# Mutating a nanobody against a TetR family regulator

The target is a TetR family transcriptional regulator from Microbacteriaceae.

Target sequence: MTSTTSTRDLILDAFESIVIDNGERTATLDAVAKQAGVSKGGLLYHFASKNELVDGEIQRLTKLAEEEVAELMAAPDGMVSRFMRLSIAEDTPLDRAFTIASRLAQSGRYPNVIVALEKVENTWLRMLTDALGDPVVARMVLLMSDGLYYRSALFPSGENVTPDTDELLGAVDQLIAARSHR

Starting nanobody, numbered sequentially along the chain: QVQLVESGGGLAKPGGSLRLSCVATGTLYPNTIMGWYRQAPGKDRELVAEIDSDGDPDYADSVKGRFTISRDDAKNAVYLQMSDLKSEDTAVYYCNIFSFDISGGHLNSEEYWGQGTRVTVSS

Co-folded model of the target and the binder:
């Protein structure tokens, strides 16, 4: 575990762990406080309700997604290539944030989580459109990325047969080149 | 000054139902987390269900799908509808209300416990 920076972050980490391990409906305020090692008052000082815990997760997702955009735009191996390689879920902080957001959205209890996920996707679409100069290809790349991510998350890595990510990237490169020739 | 008045416990057969009620007398801070805990002989007290200030309920795994918590803020009351009762549900059930307000960056809070109501499930 990296150094703990704040009580607020410890509480969110505990919330995430319970949702991932046991499901959203088991993440009671009592359980979160116990997992985080804080009193109920300590939890409520930072998050007065479960909705406020969920808002904290949205803030984490948003921040991590923004950091990824900056990293992608600076990628030495090319932004589109990097974007496609990051489409495989690998227990990073951003992957955890997406997992939590997906579980919260699927619960049907938190519509603002769906809005947050849509905003992240729209940001990626704009980034890809600017980079590729072709909104059709940008949409295709985004949908391919979504498909890869969904499959990698649904099927554990031992069962996920996407051995040709490089082949898919090659096909995208060929499509970009073909459309660029007028 | 605040007292919790519990009712609704008693004897039930397996598969039966009971409804627990808890009403707070007196004045509470504007925000409350209300819940039911239980303690079986020889075991630690455990959370059964809680319902937060927004009215969002959550449950322990052992009772999910069988128990329903609800609240009535006009009466300062919390309820536990218990269905499909099992012998494992035999325990003393305690009402809990955590009352709080945050003003000026300071938490004001009080926690209240009921005296307990016995639920016995036996064939």
């Amino acid at each position: 575990m990296t150094s703990t920076t704040s009580t607020r972050d410890l509480i969110l980490d505990a919330f995430e762990s319970i949702v991932i391990d046991n499901g959203e409906r088991t993440a009671t305020l009592d359980a979160v406080a116990k997992q985080a090692g804080v009193s109920k008052g300590g939890l409520l000082y930072h998050f007065a309700s479960k909705n406020e815990l969920v808002d904290g997760e949205i803030q984490r997702l948003t921040k991590l997604a923004e950091e990824e955009v900056a990293e992608l735009m600076a990628a030495p191996d090319g932004m589109v290539s990097r974007f496609m390689r990051l489409s495989i879920a690998e227990d990073t902080p951003l992957d955890r944030a997406f997992t939590i957001a997906s579980r919260l959205a699927q619960s049907g209890r938190y519509p603002n989580v769906i809005v947050a996920l849509e905003k992240v996707e729209n940001t990626w679409l704009r980034m890809l459109t600017d980079a590729l100069g072709d909104p059709v290809v940008a949409r295709m790349v985004l949908l391919m990325s979504d498909g890869l991510y969904y499959r990698s998350a649904l099927f554990p890595s031992g069962e996920n047969v996407t051995p040709d990510t490089d082949e898919l990237l090659g096909a995208v490169d060929q499509l970009i080149a073909a459309r660029s020739h007028r | 000054q605040v007292q919790l008045v519990e009712s609704g416990g008693g004897l039930a057969k397996p598969g039966g139902s009971l409804r627990l009620s808890c009403v707070a007398t007196g004045t509470l801070y504007p925000n409350t987390i209300m819940g039911w805990y239980r303690q079986a002989p020889g075991k630690d007290r455990e959370l059964v269900a809680e319902i937060d200030s927004d009215g969002d309920p959550d449950y322990a795994d052992s009772v999910k799908g069988r128990f329903t918590i609800s609240r009535d803020d006009a009466k300062n009351a919390v309820y536990l509808q218990m269905s499909d009762l099992k012998s494992e549900d035999t325990a003393v059930y305690y009402c809990n209300i955590f009352s709080f307000d945050i003003s000026g960056g300071h938490l004001n809070s009080e926690e209240y416990w009921g005296q307990g109501t016995r639920v016995t499930v036996s064939s």

All structures and binding changes here are computed, not measured, with each variant judged by how a structure prediction model rates its interface.

## Gly105Pro

Gly105Pro is predicted to impair binding severely. In the starting design, our first template, this CDR3 glycine makes a backbone hydrogen bond to the target's Tyr45. With proline, the model cannot place the nanobody reliably. Proline restricts the backbone and has no amide hydrogen, so it may prevent a loop shape that glycine allows.

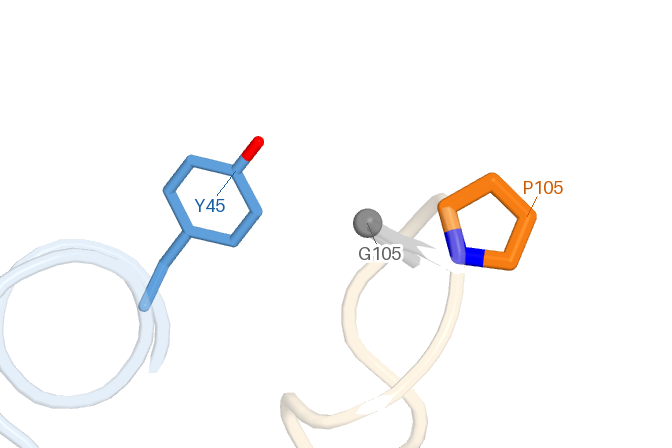
Gly105Pro near the target's Tyr45, overlaid on the template's pose, with the old side chain in gray, the new one in orange and target residues in blue. Only one of the repeated predictions is pictured each time, with dashes for its possible hydrogen bonds; the text goes by what most predictions agree on, which may be fewer bonds.

## Asp56Asn

Predicted affinity is essentially unchanged by Asp56Asn. In CDR2, Asp56 forms a salt bridge with the target's Arg109. The neutral asparagine instead hydrogen bonds to the target's Asn51, which the nanobody's Asp54 now also rests against. The gains plausibly offset the lost charge pair, and the template keeps Asp56.

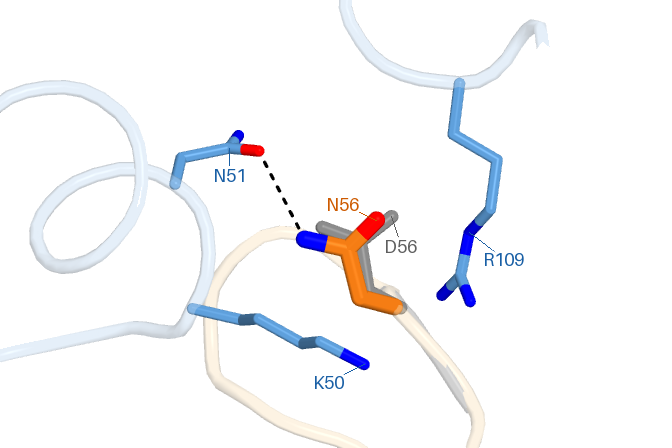
Asp56Asn with the target's Lys50, Asn51 and Arg109.

## Phe98Asp

Phe98Asp ranks lower than the template. The CDR3 phenylalanine lies against the target's Lys40 and Leu44, whose hydrocarbon portions suit an aromatic ring. With aspartate, the nanobody docks differently, and residue 98 forms a salt bridge with the target's Arg25. A small, charged group is probably a poor substitute for the ring on that nonpolar surface, so Phe98 stays.

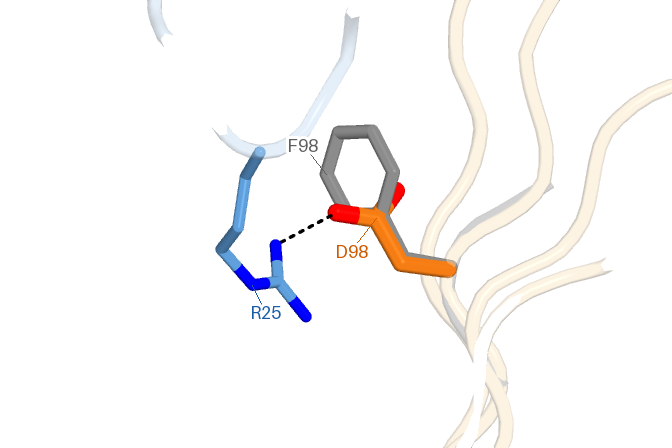
Phe98Asp and the target's Arg25, with the old binder overlaid on the new pose.

## Asp58Ser

With Asp58Ser, predicted affinity increases. Asp58, in CDR2, touches the target's Thr28 and forms salt bridges with its Lys50 and Arg109, but also sits near the negative charge of its Glu24. Serine keeps the Thr28 contact and hydrogen bonds to Lys50.

The surroundings adjust too. The nanobody's Asp56 gains contact with the target's Lys50 and a hydrogen bond to its Tyr110, though it is now near Glu24 itself. Framework residue Tyr37 loses a hydrogen bond to the target's Lys40. A small, neutral side chain may fit this patch of mixed charges better than another acid, even at the cost of salt bridges. This variant becomes the template.

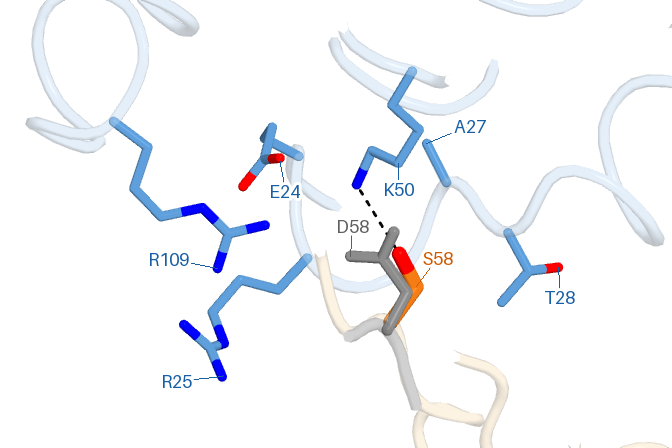
Asp58Ser among the target's Glu24, Arg25, Ala27, Thr28, Lys50 and Arg109.

## Asp56Arg + Pro57Leu

Asp56Arg + Pro57Leu ranks far lower. The nanobody shifts to another pose, in which Arg56 still touches the target's Lys50 and hydrogen bonds to its Asn51. However, the Tyr110 hydrogen bond is gone, and the salt bridge to Arg109 gives way to neighboring positive charges. Leu57, like the proline before it, only grazes the target.

Repulsion is a reasonable suspect, but losing proline's rigidity could also matter, and this pair cannot separate the effects. Neither mutation is kept.

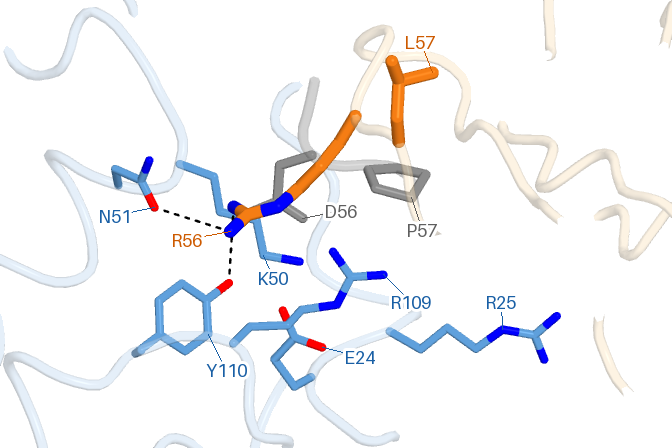
Asp56Arg + Pro57Leu with the target's Glu24, Arg25, Lys50, Asn51, Arg109 and Tyr110.

## Ile33Val

Ile33Val is predicted to improve binding. Both side chains at this CDR1 position nestle against the target's Leu29 and Leu44, so the hydrophobic contact survives the loss of a carbon. The nanobody's Phe98 also gains contact with the target's Gly41. The smaller valine may let the surfaces settle closer together, and it joins Ser58 in the template.

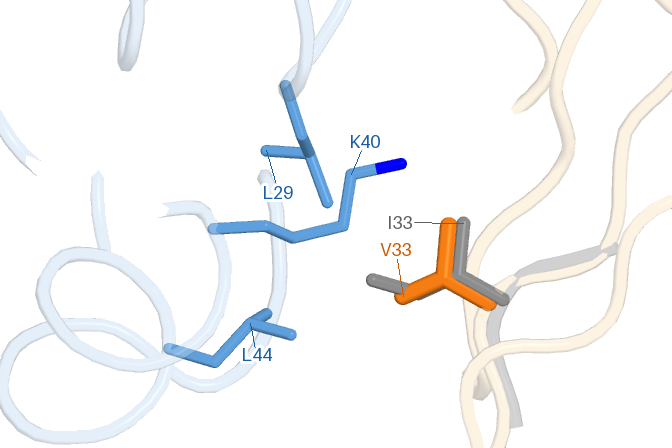
Ile33Val beside the target's Leu29, Lys40 and Leu44.

## Ser58Tyr

Predicted affinity decreases sharply with Ser58Tyr. In the current template, Ser58 hydrogen bonds to the target's Lys50 and to the backbone of its Ala27. Tyrosine touches both, along with Thr28, but makes neither bond.

Elsewhere, the nanobody's Asp56 loses its hydrogen bond to the target's Tyr110, and its Leu107 leaves the target's Tyr45. A new salt bridge from the nanobody's Glu50 to the target's Lys40 does not make up the difference. The ring is probably too bulky for a site where serine's short hydroxyl fits, so serine remains.

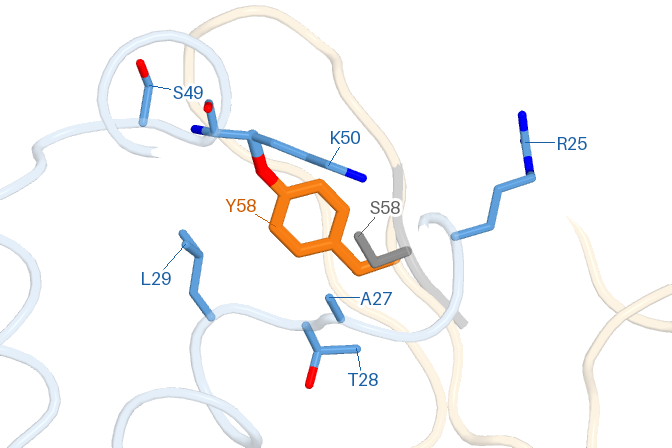
Ser58Tyr with the target's Arg25, Ala27, Thr28, Leu29, Ser49 and Lys50.

## Glu50Asp + Gly105Ser

Glu50Asp + Gly105Ser is predicted to impair binding greatly. The template's Glu50, in CDR2, lies against the target's Thr28 and Leu29 and hydrogen bonds to the backbone of Leu29 and Asp30. The variant docks differently: Asp50 pairs with the target's Arg109, while Ser105 has no lasting contact to replace glycine's bond to Tyr45.

Aspartate may be too short to reach the target backbone, or serine may distort CDR3. Either could explain the result, and both are dropped.

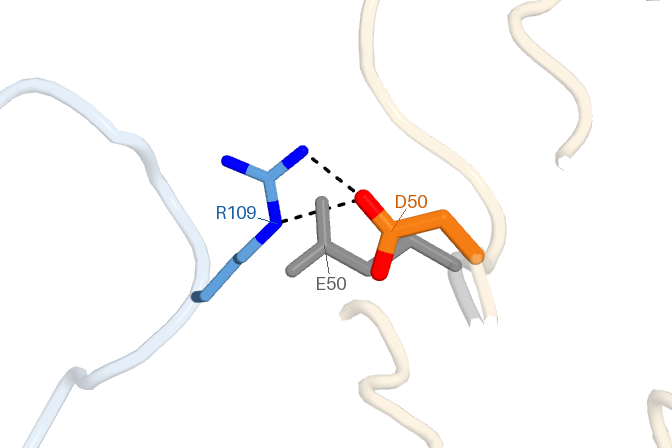
Glu50Asp, one mutation of the pair, with the target's Arg109 and the old binder overlaid on the new pose.

## Ser58Asp + Leu107Pro

Ser58Asp + Leu107Pro ranks lower. Asp58 recovers its salt bridges to the target's Lys50 and Arg109, along with its unfavorable proximity to Glu24. The nanobody's Asp56 loses touch with the target's Lys50 and Tyr110, while its Glu50 gains a salt bridge to the target's Lys40. In CDR3, Leu107 contacts the target's Gly41 and Tyr45, whereas proline reaches only Tyr45.

The result agrees with the earlier preference for serine at 58, though proline may share the blame. The template is unchanged.

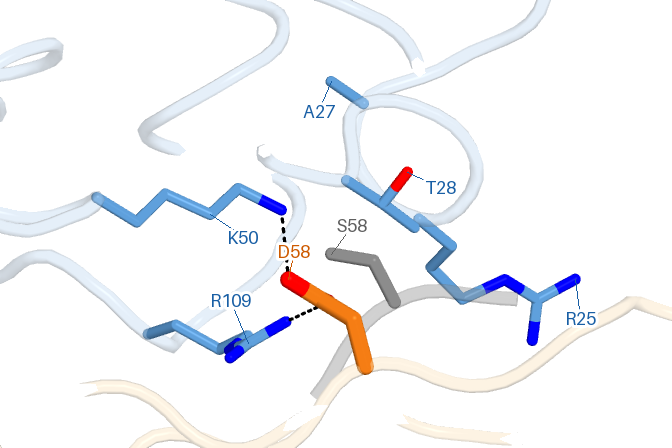
Ser58Asp, one mutation of the pair, with the target's Arg25, Ala27, Thr28, Lys50 and Arg109.

## Glu50Phe + Tyr59Asn

Glu50Phe + Tyr59Asn brings a large decrease in predicted affinity. The model finds no dependable docking arrangement, so there are no new contacts to interpret. Phenylalanine cannot reproduce glutamate's hydrogen bonds to the backbone of the target's Leu29 and Asp30. The nanobody's Tyr59, also in CDR2, bonds backbone to backbone with the target's Arg25, which asparagine could do in principle. Chemistry therefore points toward position 50, without isolating it, and the pair is discarded.

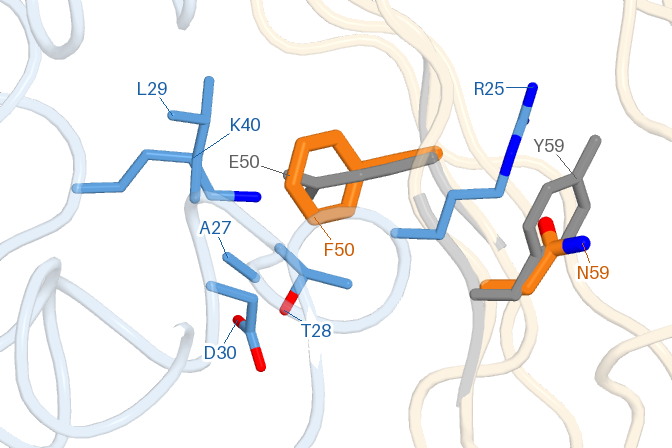
Glu50Phe + Tyr59Asn overlaid on the template's pose, with the target's Arg25, Ala27, Thr28, Leu29, Asp30 and Lys40.

## Tyr59Val

Tyr59Val ranks about level with the template. Valine preserves the main-chain hydrogen bond to the target's Arg25, suggesting that the aromatic ring is dispensable. The nanobody's Lys64 and Leu107 lose their respective contacts with the target's Thr26 and Tyr45, at little apparent cost. With no clear gain, Tyr59 is retained.

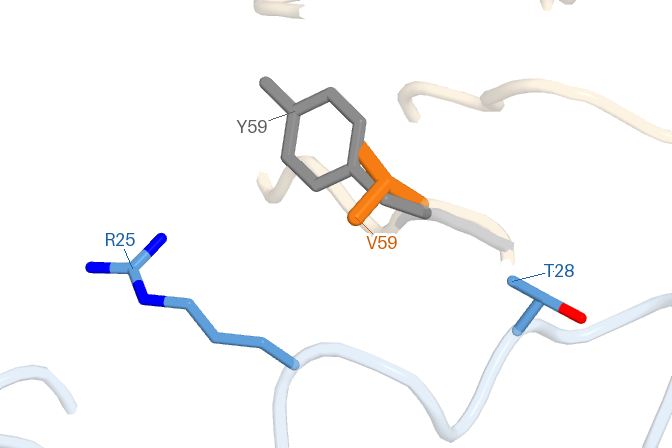
Tyr59Val near the target's Arg25 and Thr28.

## Ile102Thr

Ile102Thr has little effect on predicted binding. The CDR3 isoleucine leans on the target's Tyr45, while the smaller, more polar threonine only brushes Leu44 and Tyr45. The nanobody's Gly105 and Leu107 also lose their interactions with Tyr45.

These contacts seem to contribute less than their appearance suggests. That also hints that Gly105Pro did more than remove a hydrogen bond. The template keeps Ile102.

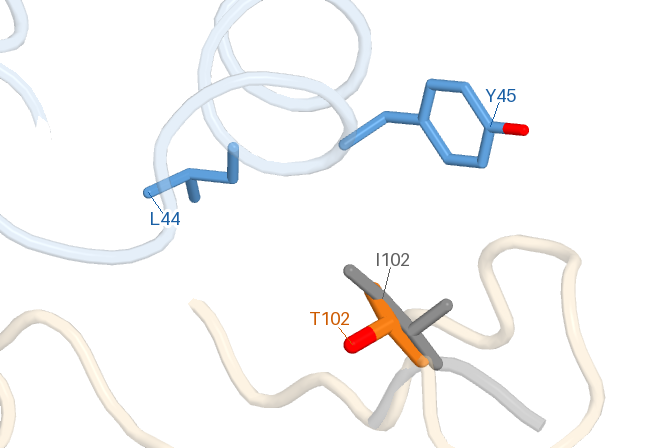
Ile102Thr beside the target's Leu44 and Tyr45.

## Asp56Asn + Pro57Asp

Asp56Asn + Pro57Asp ranks higher. Asn56 gives up the salt bridge to the target's Arg109 and the hydrogen bond to Tyr110, but no longer puts a negative charge near Glu24. It stays against the target's Lys50 and hydrogen bonds to its Asn51. Where Pro57 simply touched Arg109, Asp57 forms salt bridges to the target's Arg25 and Arg109, plus a backbone hydrogen bond to Arg109. The nanobody's Asp54 also fits more closely against the target's Ser49 and Asn51.

In effect, the negative charge moves one residue along CDR2, where it appears better placed. Asp56Asn alone made little difference, but that was on an earlier template, and Pro57Asp is not tested alone, so the credit belongs to the pair. Both enter the template.

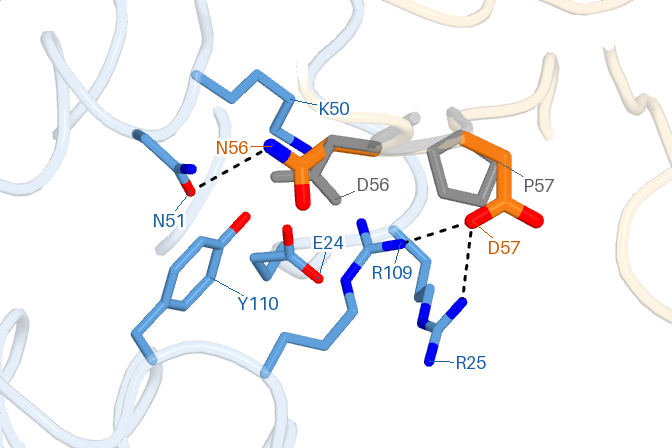
Asp56Asn + Pro57Asp with the target's Glu24, Arg25, Lys50, Asn51, Arg109 and Tyr110.

## Asn108Ser

Predicted affinity decreases steeply with Asn108Ser. Neither residue at this CDR3 position makes a persistent contact with the target. The neighboring Leu107 loses contact with the target's Tyr45, but that also happened in variants whose ranking held steady. The contacts do not explain this result, and Asn108 stays.

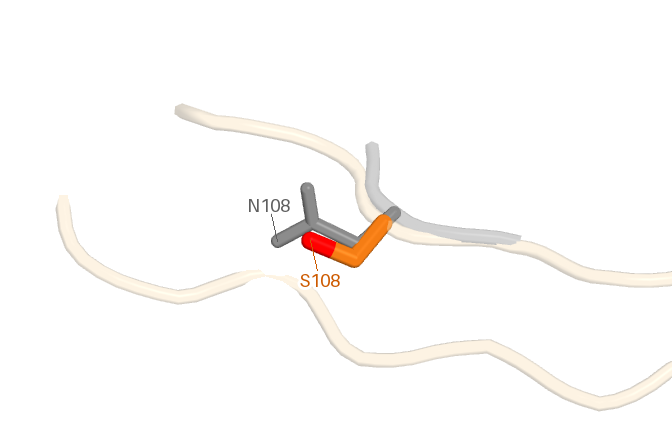
Asn108Ser, with the old binder overlaid on the new pose and no target residue close enough to draw.

## Ser58Leu

Ser58Leu ranks far below the template. Serine's contact with the target's Thr28 and hydrogen bond to its Lys50 are lost, and the nanobody adopts another pose with leucine against the target's Arg109. As with tyrosine, a larger side chain seems unable to fill serine's compact polar role. Ser58 is kept.

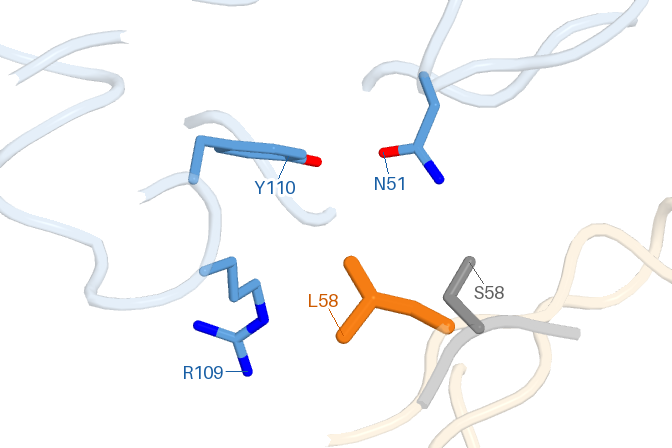
Ser58Leu with the target's Asn51, Arg109 and Tyr110, and the old binder overlaid on the new pose.

## The final design

The best design carries Ile33Val + Asp56Asn + Pro57Asp + Asp58Ser. It ranks far higher than the starting nanobody, and its interface is predicted with confidence.

Final sequence: QVQLVESGGGLAKPGGSLRLSCVATGTLYPNTVMGWYRQAPGKDRELVAEIDSDGNDSYADSVKGRFTISRDDAKNAVYLQMSDLKSEDTAVYYCNIFSFDISGGHLNSEEYWGQGTRVTVSS

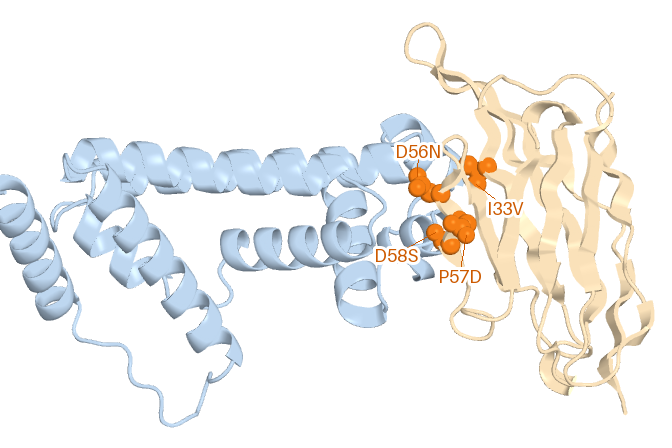
The final complex, with the target in pale blue, the nanobody in pale orange and the side chains that differ from the start as orange spheres.

## What this target wants from a binder

The predictions favor a polar CDR2 with carefully placed charge. That means a small, neutral serine at 58 facing the target's Thr28 and Lys50, and asparagine at 56 combined with aspartate at 57, which reaches the target's Arg25 and Arg109. The nanobody's Glu50 bonds to the target backbone at Leu29 and Asp30 and looks worth preserving, although it was only changed in pairs.

Around the target's Leu29, Gly41 and Leu44, the model prefers nonpolar side chains: a compact valine at binder position 33 and phenylalanine at 98. The final interface also includes the nanobody's Tyr37, Leu47, Asp52, Asp54 and Phe100, none of which was varied. Positions 59 and 102 tolerate valine and threonine, respectively.

The predictions argue against tyrosine, leucine or aspartate at binder position 58, aspartate at 98, proline at 105 and serine at 108, even though that last position has no steady target contact. A positive charge at 56, beside the target's Arg109, is also suspect, on the evidence of a paired mutation.